The target is a cupin domain from Brevibacterium.

Target sequence: MSTESTGAETSRAVGGFGGAGSGAGDTGAGSGAGDTGATGEVQLDNGIFRVTRWTIEPGGVIPMHRHEHEYVVVPMVTDTMHVRNSDGTELTAELQAGVSYTRPAGSEHEASNPDGEDAVIFVEVERL

Starting nanobody, numbered sequentially along the chain: QVKLQESGGGLVQPGESLTLSCAVSVRISNFLEFGWYRQAPGKQREMVASIAQPGQRMYLDSVKGRFTVSRDNTKNTVKLQMNSLKPEDTAIYYCNALEYPRGKYKDYWGQGTQVTVSS

A model of the two together, with the target as the first chain:
Amino acid sequence: MSTESTGAETSRAVGGFGGAGSGAGDTGAGSGAGDTGATGEVQLDNGIFRVTRWTIEPGGVIPMHRHEHEYVVVPMVTDTMHVRNSDGTELTAELQAGVSYTRPAGSEHEASNPDGEDAVIFVEVERL
Amino acid sequence: QVKLQESGGGLVQPGESLTLSCAVSVRISNFLEFGWYRQAPGKQREMVASIAQPGQRMYLDSVKGRFTVSRDNTKNTVKLQMNSLKPEDTAIYYCNALEYPRGKYKDYWGQGTQVTVSS
């Protein structure tokens, strides 16, 4: 049994967006809900932390993206979110409002709200 | 020294249930996440379910609704309840623990327990 695994990205395929962590308003997903059904609002970028609130409308998707920085996810609602990794693996994440978790840099995935009746909303805190 | 020991595997018929348990040799409250992974012969290891503290869960789509991951901090155990088992679930199941010392992720793995669902 190997004690080290680069496959840690698979277990970390929940939440968030990637992109070079710079500039307010810059996201790996489209900027308007009409493009993908997902909207990212940058609330803070001070060069150390970048805080983005994400909303994925019913049927919406945050397109395939890679996380360049480690990050914290803070769900704002209790819901489920679908995640598809770059290798095609499909996962369902159960989110609980106010229950935060962290993820390493390097994961690459798509996050979506395919069957929801309500928006999936979470805050993402990246450590730049 | 962190040690993980899986138990609860065995041979079952399709549609039956098993509960896997992972005993952890240290307090589990300091770990970021526990996971169950499986590896069938000739295939890569895949994540089946995970549970982060205090209760965020993730499931492989093919097991969602059939499998439930849980943790019991008082007994230092992590469990995988597997219902409605199918031949495709046949694999060695591994418990994984994840910690994040000094900004680097570190995985710990158990030895695995065999689950066989007859076809």
């Amino acid at each position: 049994m190997s004690t080290e695994s680069t496959g840690a990205e698979t277990s970390r395929a929940v939440g968030g967006f990637g992109g070079a962590g710079s500039g307010a308003g810059d996201t790996g997903a489209g900027s308007g809900a009409g493009d993908t059904g997902a909207t990212g609002e940058v609330q803070l970028d001070n060069g150390i932390f970048r805080v983005t609130r994400w909303t994925i409308e019913p049927g919406g998707v945050i397109p395939m993206h890679r996380h360049e920085h480690e990050y914290v996810v803070v769900p704002m609602v209790t819901d489920t979110m679908h995640v598809r990794n770059s290798d095609g693996t499909e996962l369902t994440a159960e989110l609980q409002a106010g229950v935060s978790y962290t993820r390493p840099a390097g994961s690459e995935h798509e996050a979506s709200n395919p069957d929801g009746e309500d928006a999936v909303i979470f805050v993402e805190v990246e450590r730049l | 020294q962190v040690k993980l020991q899986e138990s609860g595997g065995g041979l079952v018929q399709p549609g039956e249930s098993l509960t896997l348990s992972c005993a952890v040799s240290v307090r589990i409250s300091n770990f970021l996440e526990f996971g169950w992974y499986r590896q069938a012969p000739g295939k890569q290891r895949e994540m089946v379910a995970s549970i982060a503290q205090p209760g965020q869960r993730m499931y492989l789509d093919s097991v969602k609704g059939r499998f439930t991951v849980s943790r019991d901090n008082t007994k230092n155990t992590v469990k995988l309840q597997m219902n409605s088992l199918k031949p495709e679930d046949t694999a060695i199941y591994y418990c994984n623990a994840l910690e994040y010392p000094r900004g680097k992720y570190k995985d710990y793995w158990g030895q695995g327990t065999q689950v066989t669902v007859s076809s």

All structures and binding outcomes here are computed predictions, not measurements.

The first design puts aspartate in place of Gly55, tryptophan in place of Tyr59, phenylalanine in place of Leu98 and threonine in place of Tyr100. Its predicted affinity is lower than that of the parent, meaning the best design so far. In CDR2, Asp55 finds no stable partner, while Trp59 keeps the backbone hydrogen bond to target Thr92 and the packing against Glu94. In CDR3, Phe98 adds contact with target Pro104, but Thr100 loses the tyrosine's hydrogen bond and packing with target Glu70. That loss may matter, though no mutation is isolated.

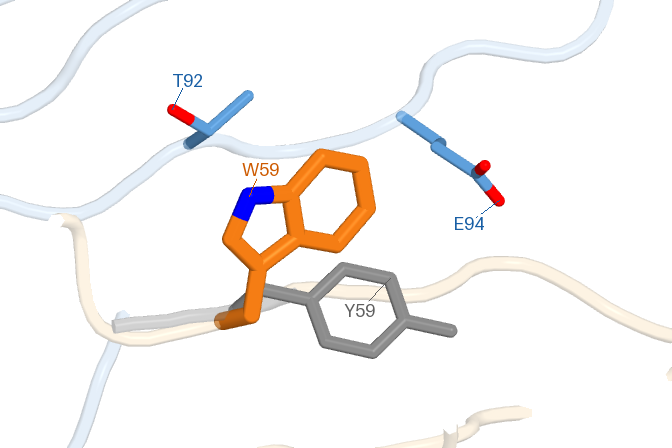
Tryptophan in place of Tyr59 beside target Thr92 and Glu94, with the old side chain gray, the new one orange and target residues blue. Here and below, any dashes link polar atoms that lie close in one sampled model; some don't hold up in repeat predictions, and the text doesn't count them.

Arginine in place of Glu33, alanine in place of Gln53, phenylalanine in place of Met58 and aspartate in place of Tyr59: likely a far poorer binder than the parent. The variant cannot be placed reliably on the target, so only the old contacts offer clues. Glu33 in CDR1 pairs with target Arg103, which an arginine could repel. Met58 rests on target Val83, Leu91 and Ala93, where a rigid ring may fit badly, and Asp59 would bring negative charge near target Glu94.

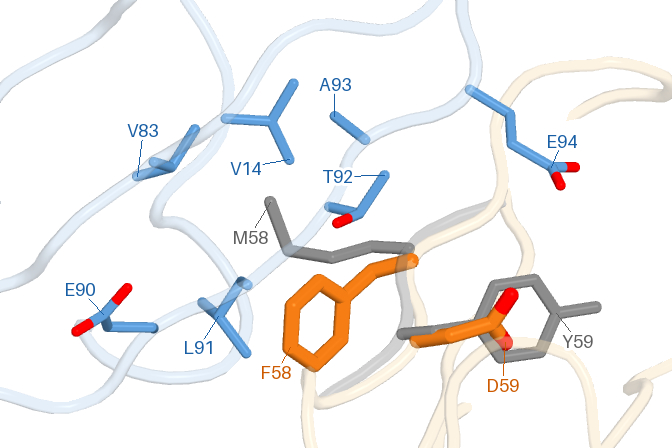
Phenylalanine in place of Met58 and aspartate in place of Tyr59, overlaid on the parent's pose near target Val83, Leu91, Ala93 and Glu94.

With tryptophan in place of Tyr105, the comparison with the parent reads: better predicted binding. This CDR3 tyrosine hydrogen-bonds to target Thr102 and the backbone of Arg103. Tryptophan gives up those bonds and lies against Thr102, Arg103 and Pro104, suggesting that this patch rewards a broad ring. Binder Arg57 also gains a salt bridge with target Glu94. Trp105 is carried forward.

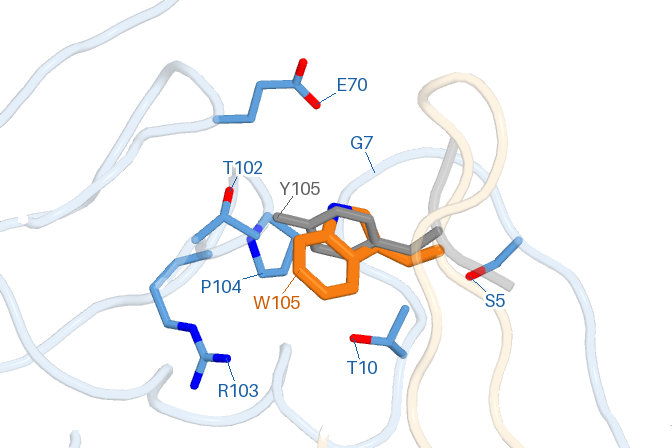
Tryptophan in place of Tyr105, with target Thr102, Arg103 and Pro104.

The binder is altered by isoleucine in place of Gln56, and its modelled grip on the target tightens. The CDR2 glutamine touches target Phe17 and Tyr101; isoleucine keeps both and adds Leu95 and Val99. These largely nonpolar neighbours probably suit a branched hydrocarbon better than an amide. Ile56 joins Trp105 in the parent.

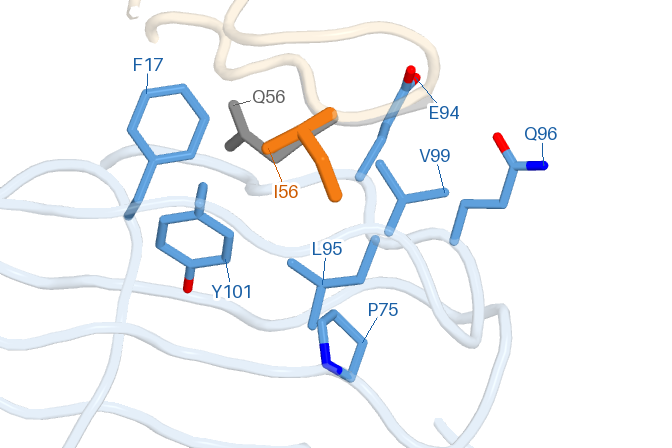
Isoleucine in place of Gln56, among target Phe17, Leu95, Val99 and Tyr101.

If arginine were put in place of Tyr100, binding would probably be about the same. A salt bridge to target Glu70 replaces the tyrosine's hydrogen bond and packing, but the new positive charge also sits near target Arg127. Attraction and repulsion may roughly cancel. The parent keeps Tyr100.

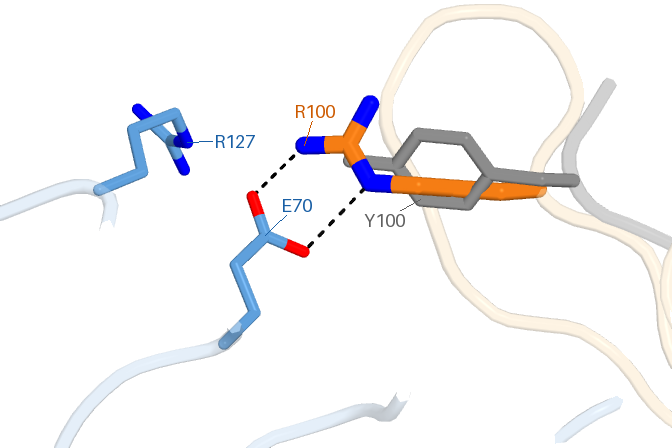
Arginine in place of Tyr100, with target Glu70 and Arg127.

With lysine in place of Arg57, predicted affinity appears lower than the parent's. The backbone hydrogen bond from this CDR2 position to target Glu94 survives, but the salt bridge and packing disappear, and the binder shifts. Charge alone seems insufficient here, perhaps because lysine lacks arginine's reach and flat guanidinium group. Arg57 stays.

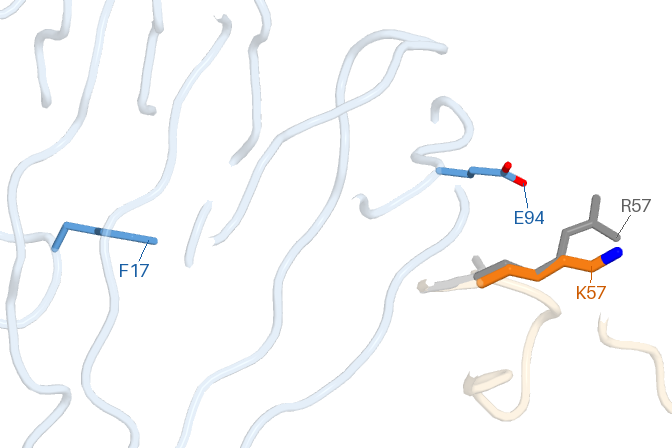
Lysine in place of Arg57, with target Phe17 and Glu94.

Valine in place of Leu32: likely a poorer binder than the parent. Leucine in CDR1 rests against target Thr102, whereas the shorter valine holds no lasting contact in this design. Binder Glu33 also loses its packing against target Phe17, and binder Arg57 its packing against Glu94. The parent retains leucine.

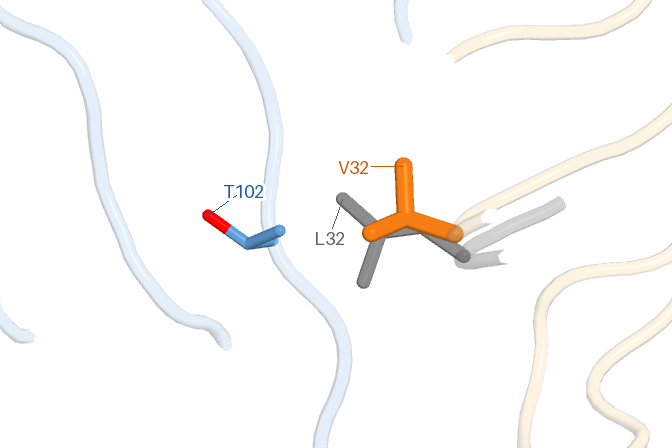
Valine in place of Leu32, with target Thr102.

For methionine in place of Leu32, aspartate in place of Gly35, tyrosine in place of Ile56 and arginine in place of Tyr59, the prediction against the parent is much worse binding. Met32 still reaches target Thr102, while Asp35 and Arg59 form salt bridges with target Arg12 and Glu94, respectively. Tyr56 picks up target Ala93 but loses Phe17 and Val99. The binder moves, and its Trp105 loses a hydrogen bond to target Glu70 seen in the parent. The new charge pairs may not repay the disturbed fit, and none of the mutations is kept.

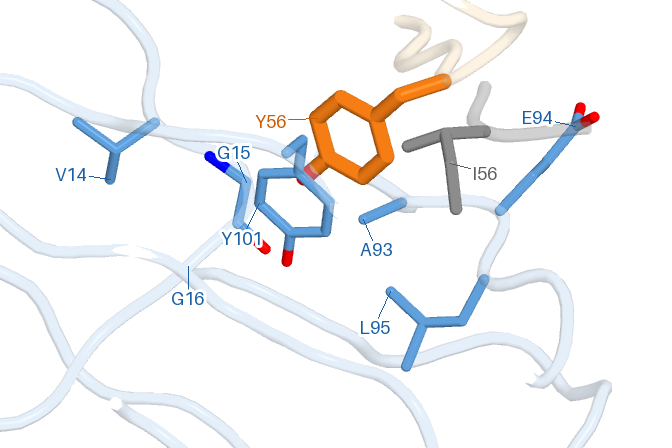
Tyrosine in place of Ile56, near target Ala93, Leu95 and Tyr101.

The binder is altered by leucine in place of Ile28, and its computed grip loosens greatly. Neither side chain makes lasting contact with the target, so direct contacts do not explain the result. The pose changes and binder Arg57 loses its salt bridge with target Glu94, which could mean that Ile28 helps shape CDR1. Isoleucine stays.

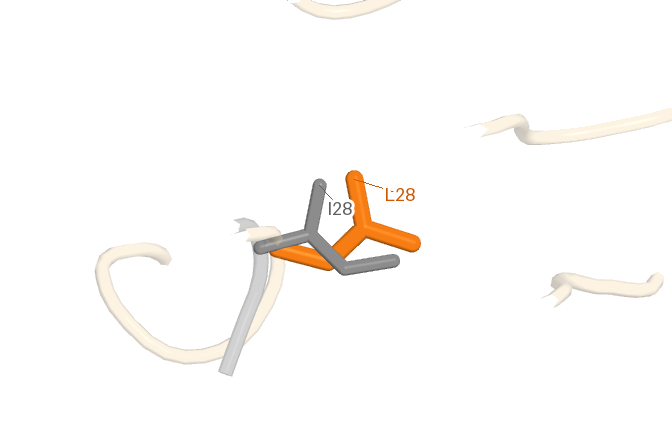
Leucine in place of Ile28, with no target residue near enough to draw.

If tryptophan were put in place of Phe34, binding would probably be little changed. This CDR1 phenylalanine only grazes target Arg12, and the larger ring finds no regular partner, so there seems little to gain or lose. The parent is unchanged.

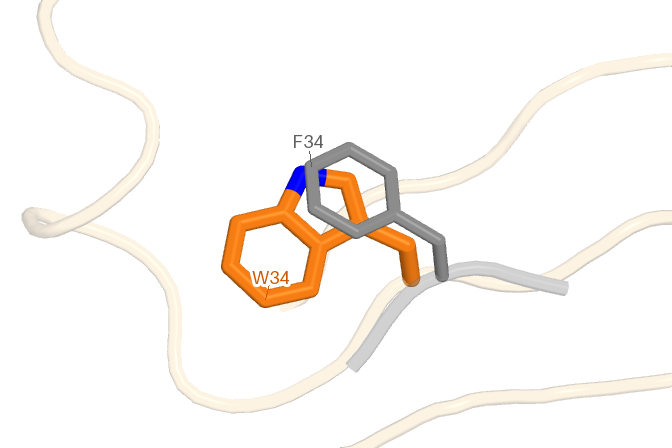
Tryptophan in place of Phe34, with no target residue within drawing range.

With valine in place of Leu32, glycine in place of Pro54, arginine in place of Tyr100 and tyrosine in place of Lys106, predicted affinity appears higher than the parent's. The binder settles differently, and Val32 now reaches target Thr102. Gly54 in CDR2 only brushes target Val99, Arg100 pairs with target Glu70 near Arg127, and Tyr106 gives CDR3 a contact with target Gly7. Binder Ile56 adds target Gln96 and Trp105 packs against Glu70, although Arg57 loses its salt bridge.

Alone, Val32 is predicted to weaken binding and Arg100 to change little. The gain may therefore come from the other mutations or from the combination, perhaps with glycine letting CDR2 adjust. All four are carried forward.

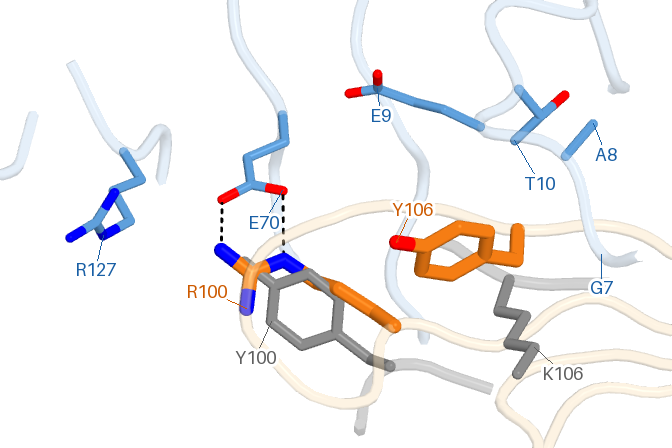
Arginine in place of Tyr100 and tyrosine in place of Lys106, with target Gly7, Glu70 and Arg127.

Tryptophan in place of Tyr106: likely on par with the parent. The larger ring extends the contact from target Gly7 to Ala8 and Glu9. This glycine- and serine-rich end of the target may be too mobile to reward extra coverage. Tyr106 stays.

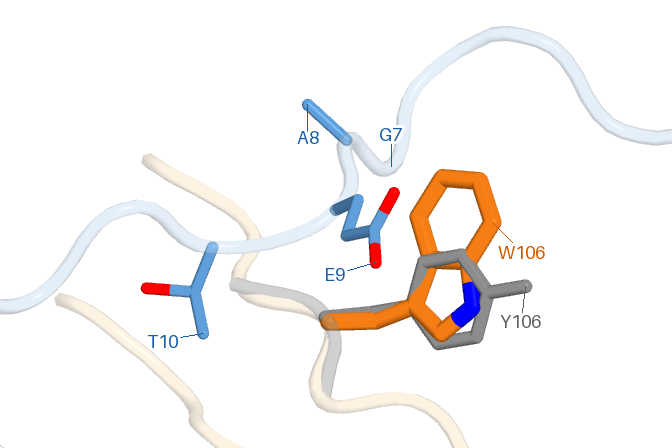
Tryptophan in place of Tyr106, along target Gly7, Ala8 and Glu9.

For asparagine in place of Gly54, leucine in place of Ile56, phenylalanine in place of Leu98 and glutamate in place of Asp107, the prediction against the parent is much worse binding. Asn54 gains a hydrogen bond to the backbone of target Ser100, and Phe98 meets target Thr10 and Arg12. Glu107 in CDR3 keeps the salt bridge with target Arg12 and adds a backbone bond to Ala8. However, Leu56 loses target Gln96 and Val99, and binder Trp105 no longer packs against target Glu70. Those losses may outweigh the additions, but the cause cannot be singled out. The parent stands.

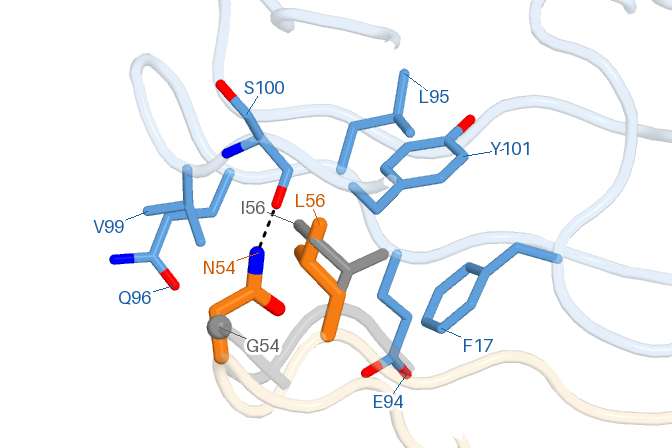
Leucine in place of Ile56 and asparagine in place of Gly54, near target Leu95, Val99, Ser100 and Tyr101.

The binder is altered by proline in place of Glu33, isoleucine in place of Leu98, tyrosine in place of Arg100 and tyrosine in place of Trp105. Its modelled grip loosens sharply. Pro33 removes salt bridges with target Arg12 and Arg103, and Ile98 loses contacts that were already faint. In the shifted pose, neither tyrosine engages target Glu70, and Tyr105 leaves Thr102 and Arg103 for Thr10 and Arg12 while keeping Pro104. The CDR1 and CDR3 anchors seem to give way together, and the mutations are dropped.

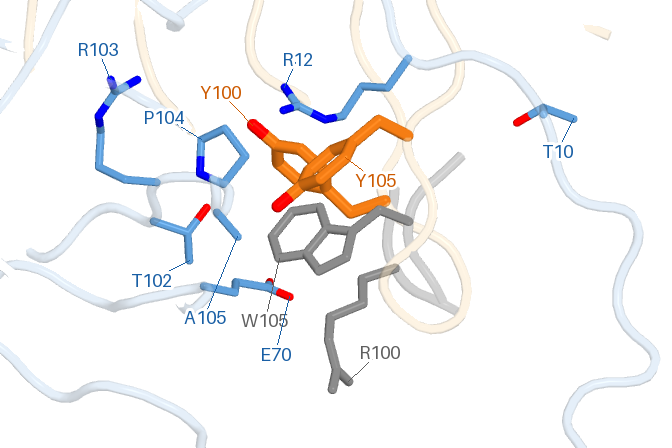
Tyrosines in place of Trp105 and Arg100, with target Arg12, Glu70, Thr102 and Pro104.

If asparagine were put in place of Tyr106, binding would probably be about the same. The contact with target Gly7 vanishes and the pose shifts. Since neither enlarging nor removing the ring changes the prediction much, that contact probably contributes little. The parent keeps tyrosine.

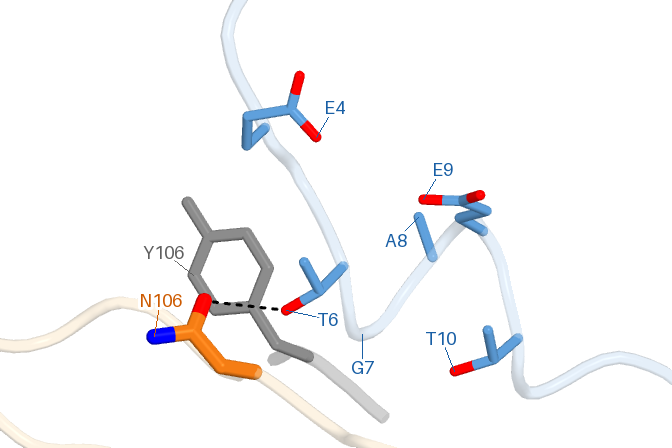
Asparagine in place of Tyr106, near target Gly7, Ala8 and Glu9.

With histidine in place of Trp105, predicted affinity appears far lower than the parent's. Tryptophan hydrogen-bonds to target Glu70 and covers Glu70, Thr102, Arg103 and Pro104; histidine abandons all of these and touches only target Glu4. The binder shifts, and its Val32 leaves target Thr102. The smaller, more polar ring probably cannot span this patch, so Trp105 stays.

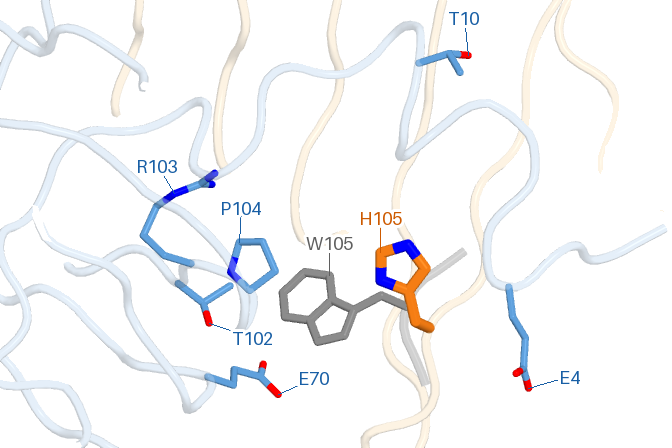
Histidine in place of Trp105, with target Glu4, Glu70, Thr102, Arg103 and Pro104.

The best design overall carries Val32, Gly54, Ile56, Arg100, Trp105 and Tyr106. It is predicted to bind far better than the starting nanobody, with a confidently modelled interface.

Its sequence: QVKLQESGGGLVQPGESLTLSCAVSVRISNFVEFGWYRQAPGKQREMVASIAQGGIRMYLDSVKGRFTVSRDNTKNTVKLQMNSLKPEDTAIYYCNALERPRGKWYDYWGQGTQVTVSS

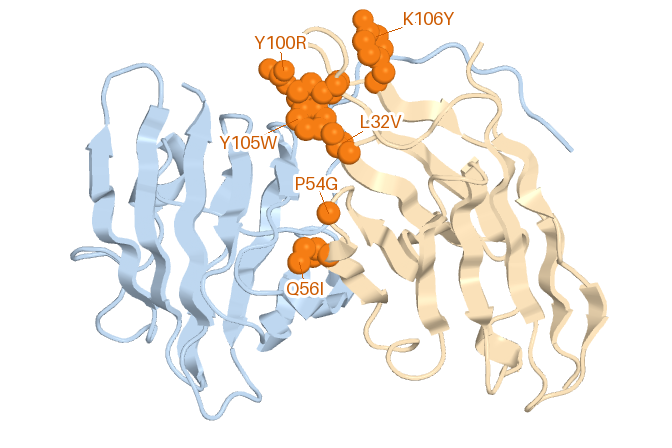
The whole final complex, with the target pale blue, the binder pale orange and side chains that differ from the start as orange spheres.

Against this target, the predictions most clearly favor tryptophan at binder position 105, spanning target Glu70 and Thr102 to Pro104, and a branched nonpolar isoleucine at 56, against target Leu95, Val99 and Tyr101. Between and around these contacts, the models pair binder Glu33 and Asp107 with target Arg12, and Glu33 also with Arg103. Binder position 100 accepts tyrosine or arginine facing target Glu70, while 34 and 106 tolerate the substitutions tried.

The modelled interface also runs along the target strand from Glu90 to Glu94. Binder Arg57, Tyr59 and framework Asp61 bond to its backbone, and nonpolar Met47, Met58 and Leu60 cover target Leu91. Most of these residues are not tested individually, so their value is inferred from the structure.

The predictions argue against smaller rings at 105, lysine at 57 and leucine at 28, even though that last position lies off the interface. Valine at 32 is favored only in combination, and designs that remove the charge of Glu33 fare poorly, though always alongside other mutations. Added salt bridges and extra contact with the target's N-terminal stretch do not by themselves promise tighter predicted binding.